# Side-chain changes in a minibinder against a Verrucomicrobiota protein

The starting design is an 80-residue minibinder modelled against loops of a soluble ligand binding domain-containing protein from Verrucomicrobiota. All structures and binding effects described here come from computation, not from laboratory measurement.

Target sequence: MNRLLNMLNGKLWGVAFASAIILLTGCFTGSGKGGGYNVGEEIAPPLGLSVGEKVTIRFAGIPTPPPPHEERVRDDGTIHPPYLNKPVTAEGLTPPQLQGKLQEAYVPRIFSTLSITVITEDRLFTINGEVIRSGRYPYVGETTAVEAISQAGGLTDFAKKRKISVIRGNGSQITFDYEKARRDSQFDPPIYPKDIIDVPRRLY

Starting design: SNYIFYIKPVDGQILIKVDLDKKTAYVYTYGRDYEYDAIEDIVNYLLKDNGLPLDVEIKIIKIEDEEEFMRILEEAYAAQ

The two are predicted to dock like this:
Amino acid sequence: MNRLLNMLNGKLWGVAFASAIILLTGCFTGSGKGGGYNVGEEIAPPLGLSVGEKVTIRFAGIPTPPPPHEERVRDDGTIHPPYLNKPVTAEGLTPPQLQGKLQEAYVPRIFSTLSITVITEDRLFTINGEVIRSGRYPYVGETTAVEAISQAGGLTDFAKKRKISVIRGNGSQITFDYEKARRDSQFDPPIYPKDIIDVPRRLY
Amino acid sequence: SNYIFYIKPVDGQILIKVDLDKKTAYVYTYGRDYEYDAIEDIVNYLLKDNGLPLDVEIKIIKIEDEEEFMRILEEAYAAQ
């Protein structure tokens, strides 16, 4: 969990050693450092849920499941799911972690079995164009453009591979070369929630 | 006023009859043993979700016979 930008500048803050620092570089400072792709300023989203983020909880596996529960994470970091009289901490948990916590709160105490799915509409990205399965995809953690296209079944035979667009949620746009990205991760941009990967059709 | 809630889990059934005049929630269970705190959580959620008073006494009535439970269920809805 990353609470604080870890600045390794030799101050009293040197106790936070480690490889975790490498994994915590979720914010890349400005300058167009995309390696082999055109970049704007890129900021990785926090992995855990934030205050105000909308979550949807779907229930299944029983004859009369509660209806889907939609709620924004409250200012105190909690949500109030059905049949639980006490709030559940959601802030700082990833959607899978929250799903596990909800499972423990309901099963076996309230239901002997229950399937729980946590959905975050703000944590989806879209893959359009010349891919096998276009549509919306869940952001479940660090994902690259090549990995995202693989989830969509790969490119069609008609895809224009050399100029695939990634449109960020803030409207900025980057492009990359799929064949180069497959061979060298420096050409493979990260994918974030609300991104749109647009795979155009080649002319010939 | 009386309010009826019916919940059917896989391995049991729960019928909740809230009598506001008596300030009591009568909770009939069949098929599974439920802990009091689990029943209390369900009842308090349902009261809160429906804008009802939370100061009710909860009485859990375990029904061992399915035919008896179904009769109680039918009578509860017939009284609506």

The binder's first strand lies against target Pro63, Thr64 and Tyr83, and the following loop meets target Ile62, Pro63, Phe111 and Ser112. Binder Arg32 reaches the target backbone from another loop, while the first helix covers target Pro82, Tyr83, Asn85, Arg109 and Ile110. Each variant is compared with the baseline, the best design so far, which is initially the starting design.

## 1. Asp37→Asn

Following Asp37→Asn, the binder is predicted to bind more weakly. Asp37, in the first helix, only grazes target Arg109, and the variant has no reliable pose. Removing a negative charge near that arginine may cost an attraction that needs no close contact.

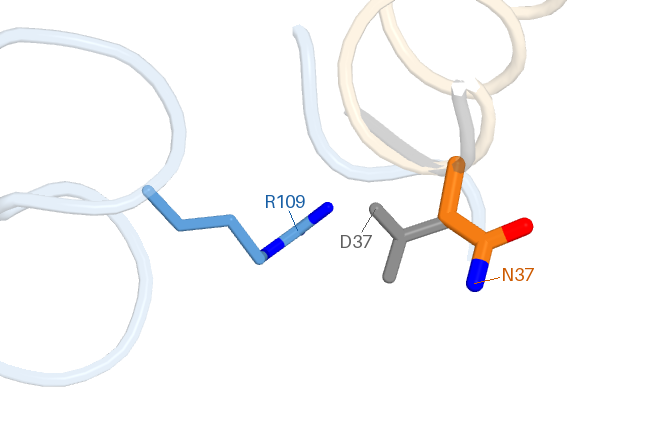
Asp37→Asn laid onto the baseline pose near Arg109, with the old side chain gray, the new one orange and target residues blue. Only one of the repeated predictions is pictured each time, with dashes for its possible hydrogen bonds; the text goes by what most predictions agree on, which may be fewer bonds.

## 2. Asp11→Ser

In the Asp11→Ser variant, predicted recognition of the target is poorer than in the baseline. The loop aspartate hydrogen-bonds to target Ser112, whereas the variant cannot be placed with confidence. Serine, shorter and uncharged, may be an inadequate partner.

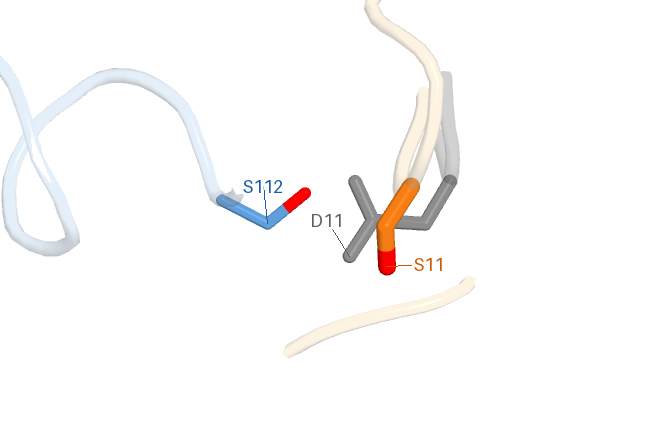
Asp11→Ser beside target Ser112.

## 3. Ile42→Ser

Against the target, Ile42→Ser makes for a worse binder in the model. Ile42 packs from the helix against target Tyr83 and Ile110. No dependable pose emerges with serine, which is probably too small and polar for this hydrophobic patch.

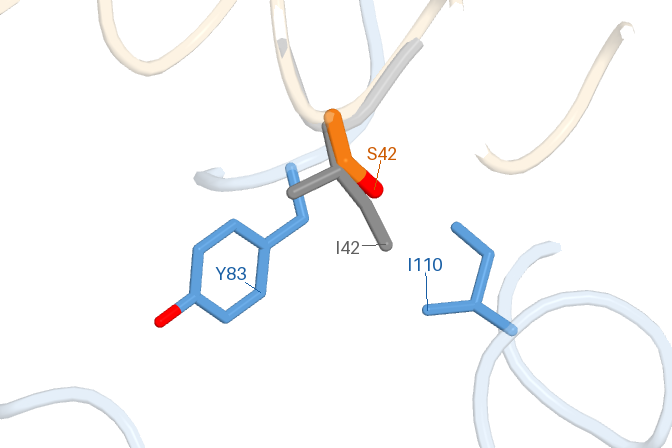
Ile42→Ser laid onto the baseline pose, with target Tyr83 and Ile110.

## 4. Asn44→Asp

After Asn44→Asp, computed binding is weaker. The helical Asn44 rests against target Asn85, and the variant's placement is uncertain. Aspartate has nearly the same shape, so the added charge or the lost hydrogen-bond donor is the likely cause.

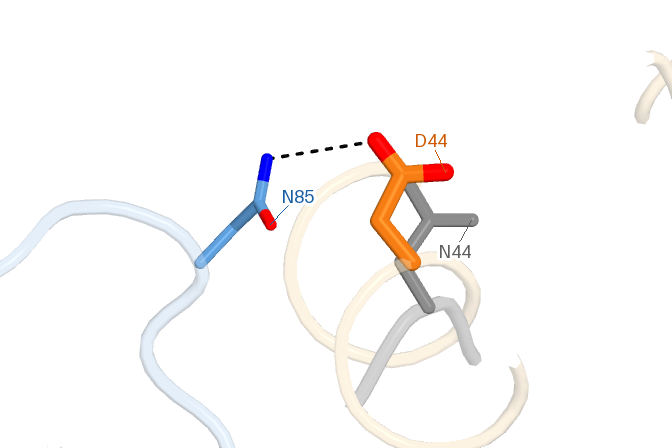
Asn44→Asp beside target Asn85.

## 5. Arg32→Leu

The Arg32→Leu variant is expected to recognize the target less well than the baseline. Arg32 hydrogen-bonds to the backbone of target Pro108 and Ile110 and leans on Ser112. Leucine's side chain cannot donate hydrogen bonds, which may explain why no convincing pose is found.

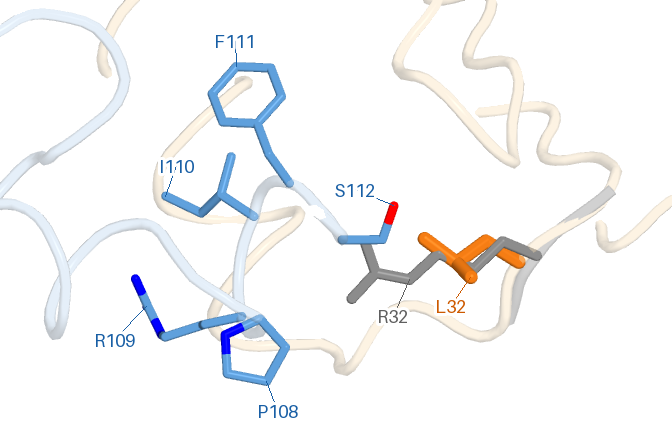
Arg32→Leu beside target residues Pro108 to Ser112.

## 6. Arg32→Lys

Arg32→Lys gives a worse predicted binder. Lysine keeps the positive charge, yet the pose is again unresolved. Together, the two substitutions suggest that this target loop favors arginine's long reach and its flat guanidinium group, which can donate several hydrogen bonds at once.

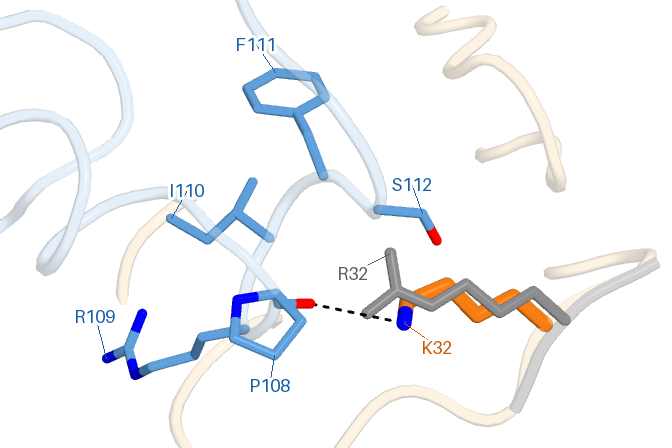
Arg32→Lys beside target residues Pro108 to Ser112.

## 7. Tyr45→Val

With Tyr45→Val, the binder is modelled to bind more weakly. The helical tyrosine lies against target Pro82 and Tyr83, and the variant lacks a trustworthy pose. Aromatic rings pack well against proline and one another, and valine presumably cannot cover the same surface.

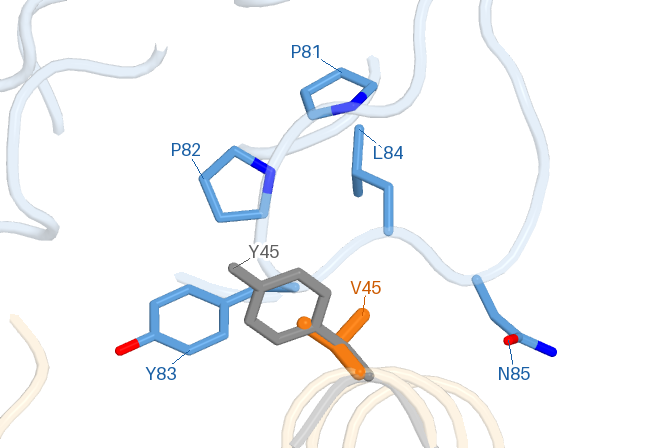
Tyr45→Val laid onto the baseline pose, with target residues Pro81 to Asn85.

## 8. Val10→Ile

In the Val10→Ile variant, predicted recognition improves over the baseline. In the loop after the first strand, valine touches target Ile62 and Pro63, while isoleucine meets Thr113 instead. The extra carbon may help it reach that neighboring surface. The change is carried forward.

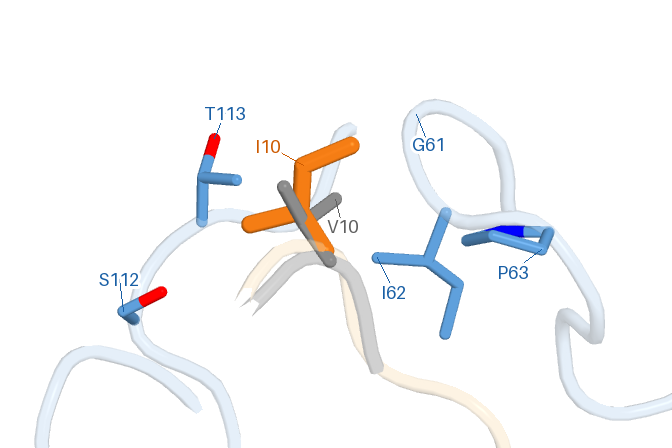
Val10→Ile among target Ile62, Pro63, Ser112 and Thr113.

## 9. Pro9→Asp

Pro9→Asp makes for a far better binder in the prediction. Aspartate retains this loop position's contact with target Phe111, and additionally packs against Ser112 and hydrogen-bonds to its backbone. Binder Arg32 exchanges its bond to the target Ile110 backbone for one to Ser112.

The gain plausibly reflects the new polar anchor, perhaps helped by release from proline's rigid ring. This variant becomes the baseline.

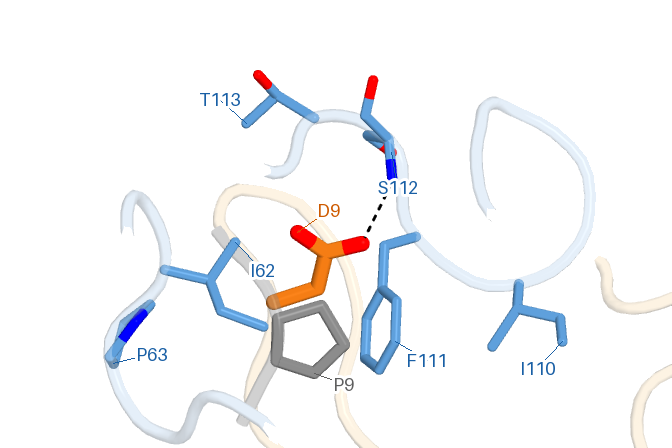
Pro9→Asp beside target Phe111 and Ser112.

## 10. Tyr34→Asn

Following Tyr34→Asn, predicted binding is weaker. The loop tyrosine merely brushes target Ile110, whereas asparagine hydrogen-bonds to the backbone of Arg109 and Ile110. Binder Asp9 gains a bond to target Ser112, and binder Arg32 regains the Ile110 backbone and touches Phe111. These added contacts do not explain the outcome, and Tyr34 stays.

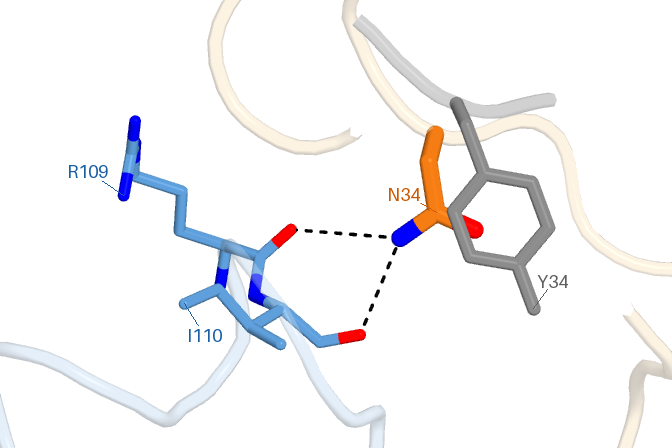
Tyr34→Asn beside target Arg109 and Ile110.

## 11. Asp41→Gly

The Asp41→Gly variant shows better computed recognition than the baseline. Asp41, in the helix, packs against target Asn85 and forms a salt bridge with Arg109; glycine only skims Tyr83 and Asn85. Binder Asp37 takes over the salt bridge and hydrogen-bonds to Asn85 through both backbone and side chain, while binder Asp9 and Ala38 lose their packing against Ser112 and Arg109, respectively.

Removing the side chain may let the helix settle with Asp37 better placed. The baseline now includes Gly41.

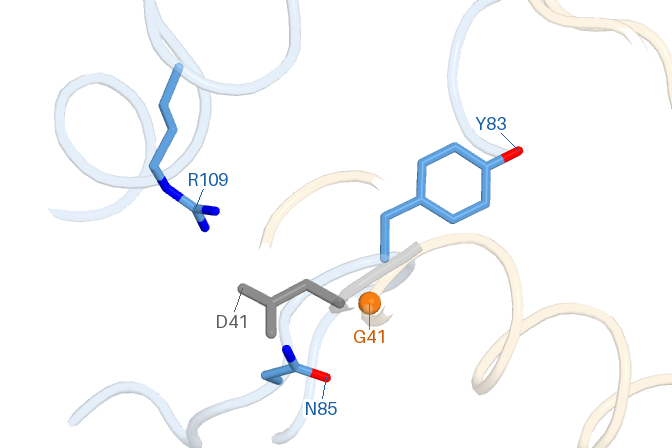
Asp41→Gly near target Tyr83, Asn85 and Arg109.

## 12. Ile10→Pro

Ile10→Pro leaves the predicted quality of the binder about unchanged. Isoleucine now touches target Ser112 and Thr113, and proline touches Ile62 and Thr113. Binder Asp9 and Asp11 add packing against target Ile62 and Ser112, respectively, and binder Arg32 trades its Ser112 bond for the Ile110 backbone. These shifts appear to balance, and Ile10 is retained.

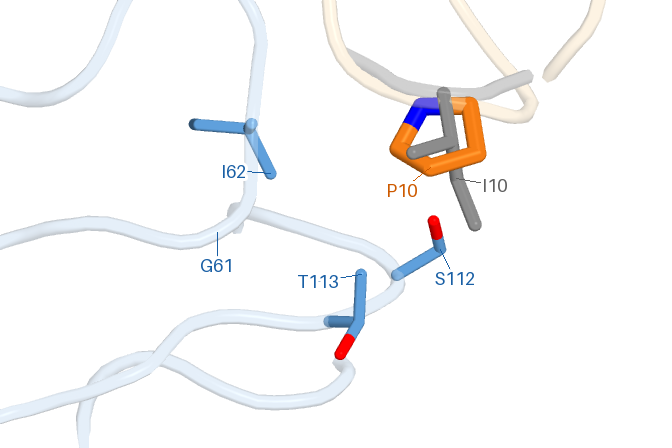
Ile10→Pro among target Ile62, Ser112 and Thr113.

## 13. Glu40→Arg

After Glu40→Arg, the binder is expected to bind more weakly. The helical glutamate hydrogen-bonds to target Asn85, which arginine scarcely reaches. The lost bond is a likely cause, and a positive charge may also be unwelcome on the helix that faces target Arg109.

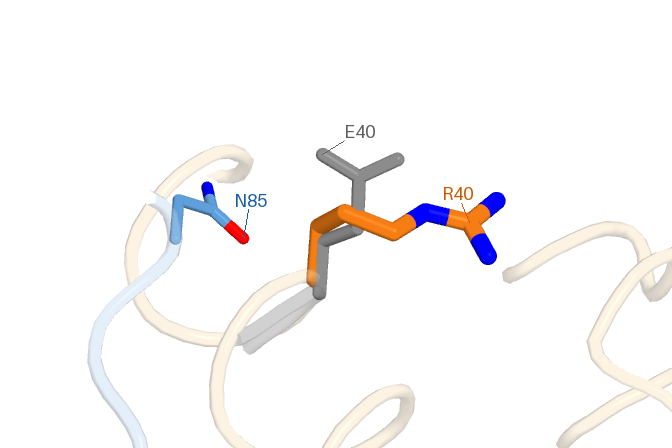
Glu40→Arg beside target Asn85.

## 14. Lys8→Ala

In the Lys8→Ala variant, modelled recognition is roughly equal to the baseline's. Both residues pack from the strand against target Pro63 and hydrogen-bond to Thr64 through their backbone, so the long side chain seems dispensable. New packing of binder Asp9 against target Ser112 and binder Glu35 against Arg109 brings no evident benefit, and the baseline stands.

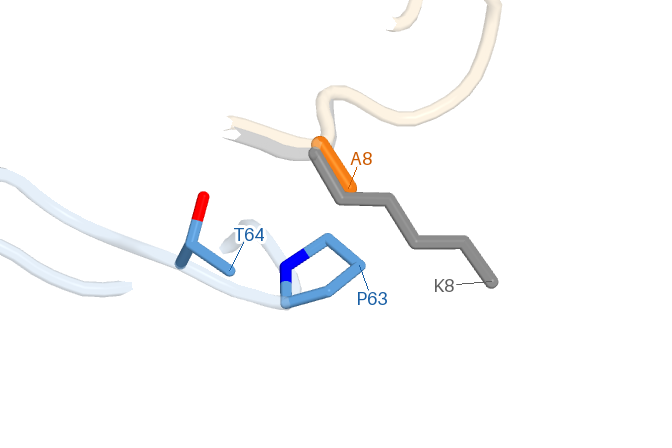
Lys8→Ala beside target Pro63 and Thr64.

## 15. Ile10→Phe

Ile10→Phe yields a binder predicted to be about as good. The ring leaves target Ser112 and spreads over Gly61, Ile62, Pro63 and Thr113. Binder Asp9 gains a hydrogen bond to Ser112, but Asp11 and Arg32 lose theirs, possibly offsetting the broader packing. Isoleucine, proline and phenylalanine all reach Thr113, which may be what valine lacked. Ile10 remains.

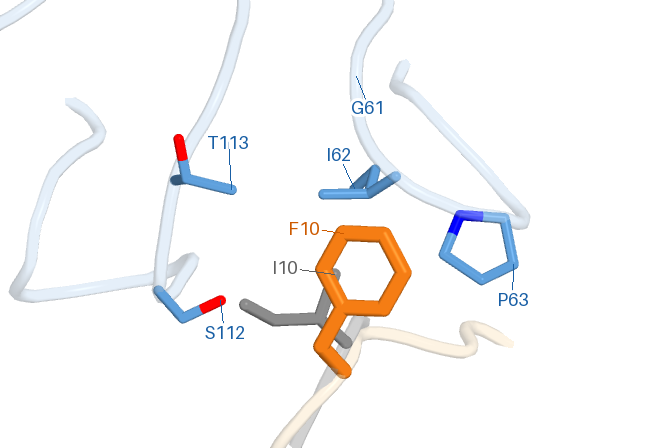
Ile10→Phe among target Gly61, Ile62, Pro63 and Thr113.

## 16. Lys8→Glu

Following Lys8→Glu, computed binding is about as strong as before. The contact with target Pro63 and the backbone bonds to Thr64 survive the charge reversal, reinforcing the inference that this position works mainly through its backbone. Lys8 is kept.

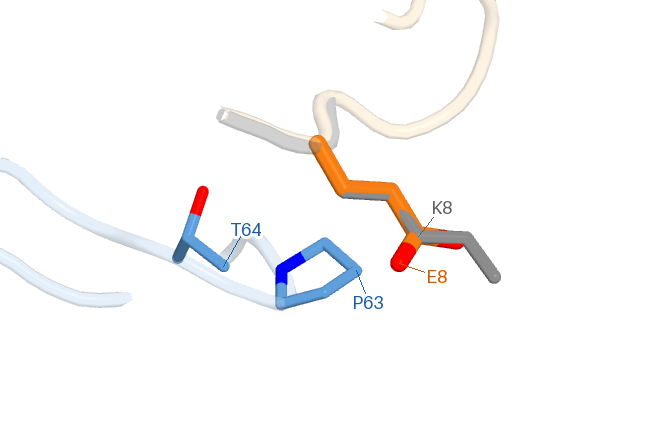
Lys8→Glu beside target Pro63 and Thr64.

## 17. Leu46→Ala

For Leu46→Ala, predicted recognition is close to that of the baseline. The helical leucine packs against target Tyr83, while alanine makes no lasting contact. Binder Phe5 now meets Tyr83 and binder Asn44 hydrogen-bonds to target Asn85, which may compensate. The change is not adopted.

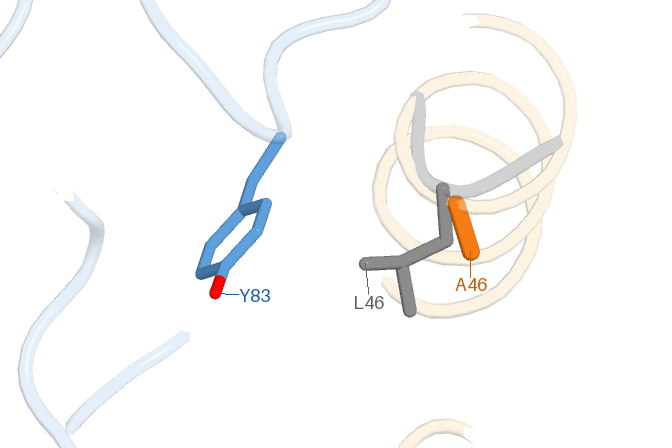
Leu46→Ala beside target Tyr83.

## What the predictions favor against this target

The best design combines Pro9→Asp, Val10→Ile and Asp41→Gly. It is predicted to bind far better than the starting design, and its interface is modelled with confidence.

Final design: SNYIFYIKDIDGQILIKVDLDKKTAYVYTYGRDYEYDAIEGIVNYLLKDNGLPLDVEIKIIKIEDEEEFMRILEEAYAAQ

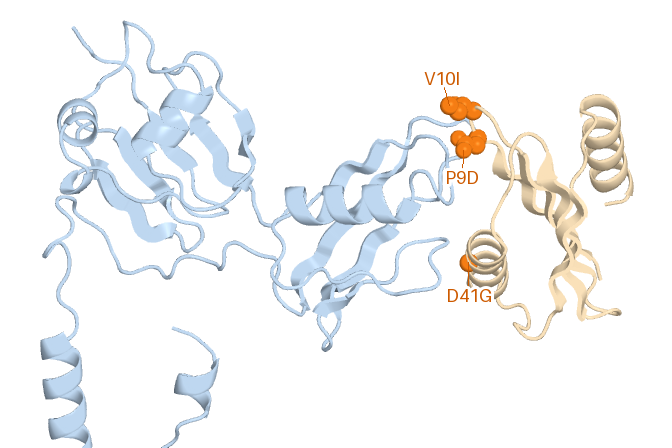
The final complex, with the target pale blue, the binder pale orange and the side chains that differ from the start as orange spheres.

Along the target loop from Pro108 to Thr113, the predictions favor aspartates at binder positions 9 and 11, arginine at 32, and a nonpolar residue at 10 that reaches Thr113. Around target Asn85 and Arg109, they favor acidic residues at binder positions 37 and 40, with glycine preferred to aspartate at 41. The patch formed by target Pro82, Tyr83 and Ile110 suits large packing side chains, here binder Ile42 and Tyr45. Binder position 8 supplies backbone bonds to target Thr64 and tolerates varied side chains, and position 46 can be trimmed to alanine.

The predictions argue against shrinking binder Ile42 or Tyr45, replacing Arg32 even with lysine, removing the negative charge at 11, 37 or 40, or adding one at 44. They also favor keeping Tyr34, whose replacement shows that extra hydrogen bonds alone need not improve a design.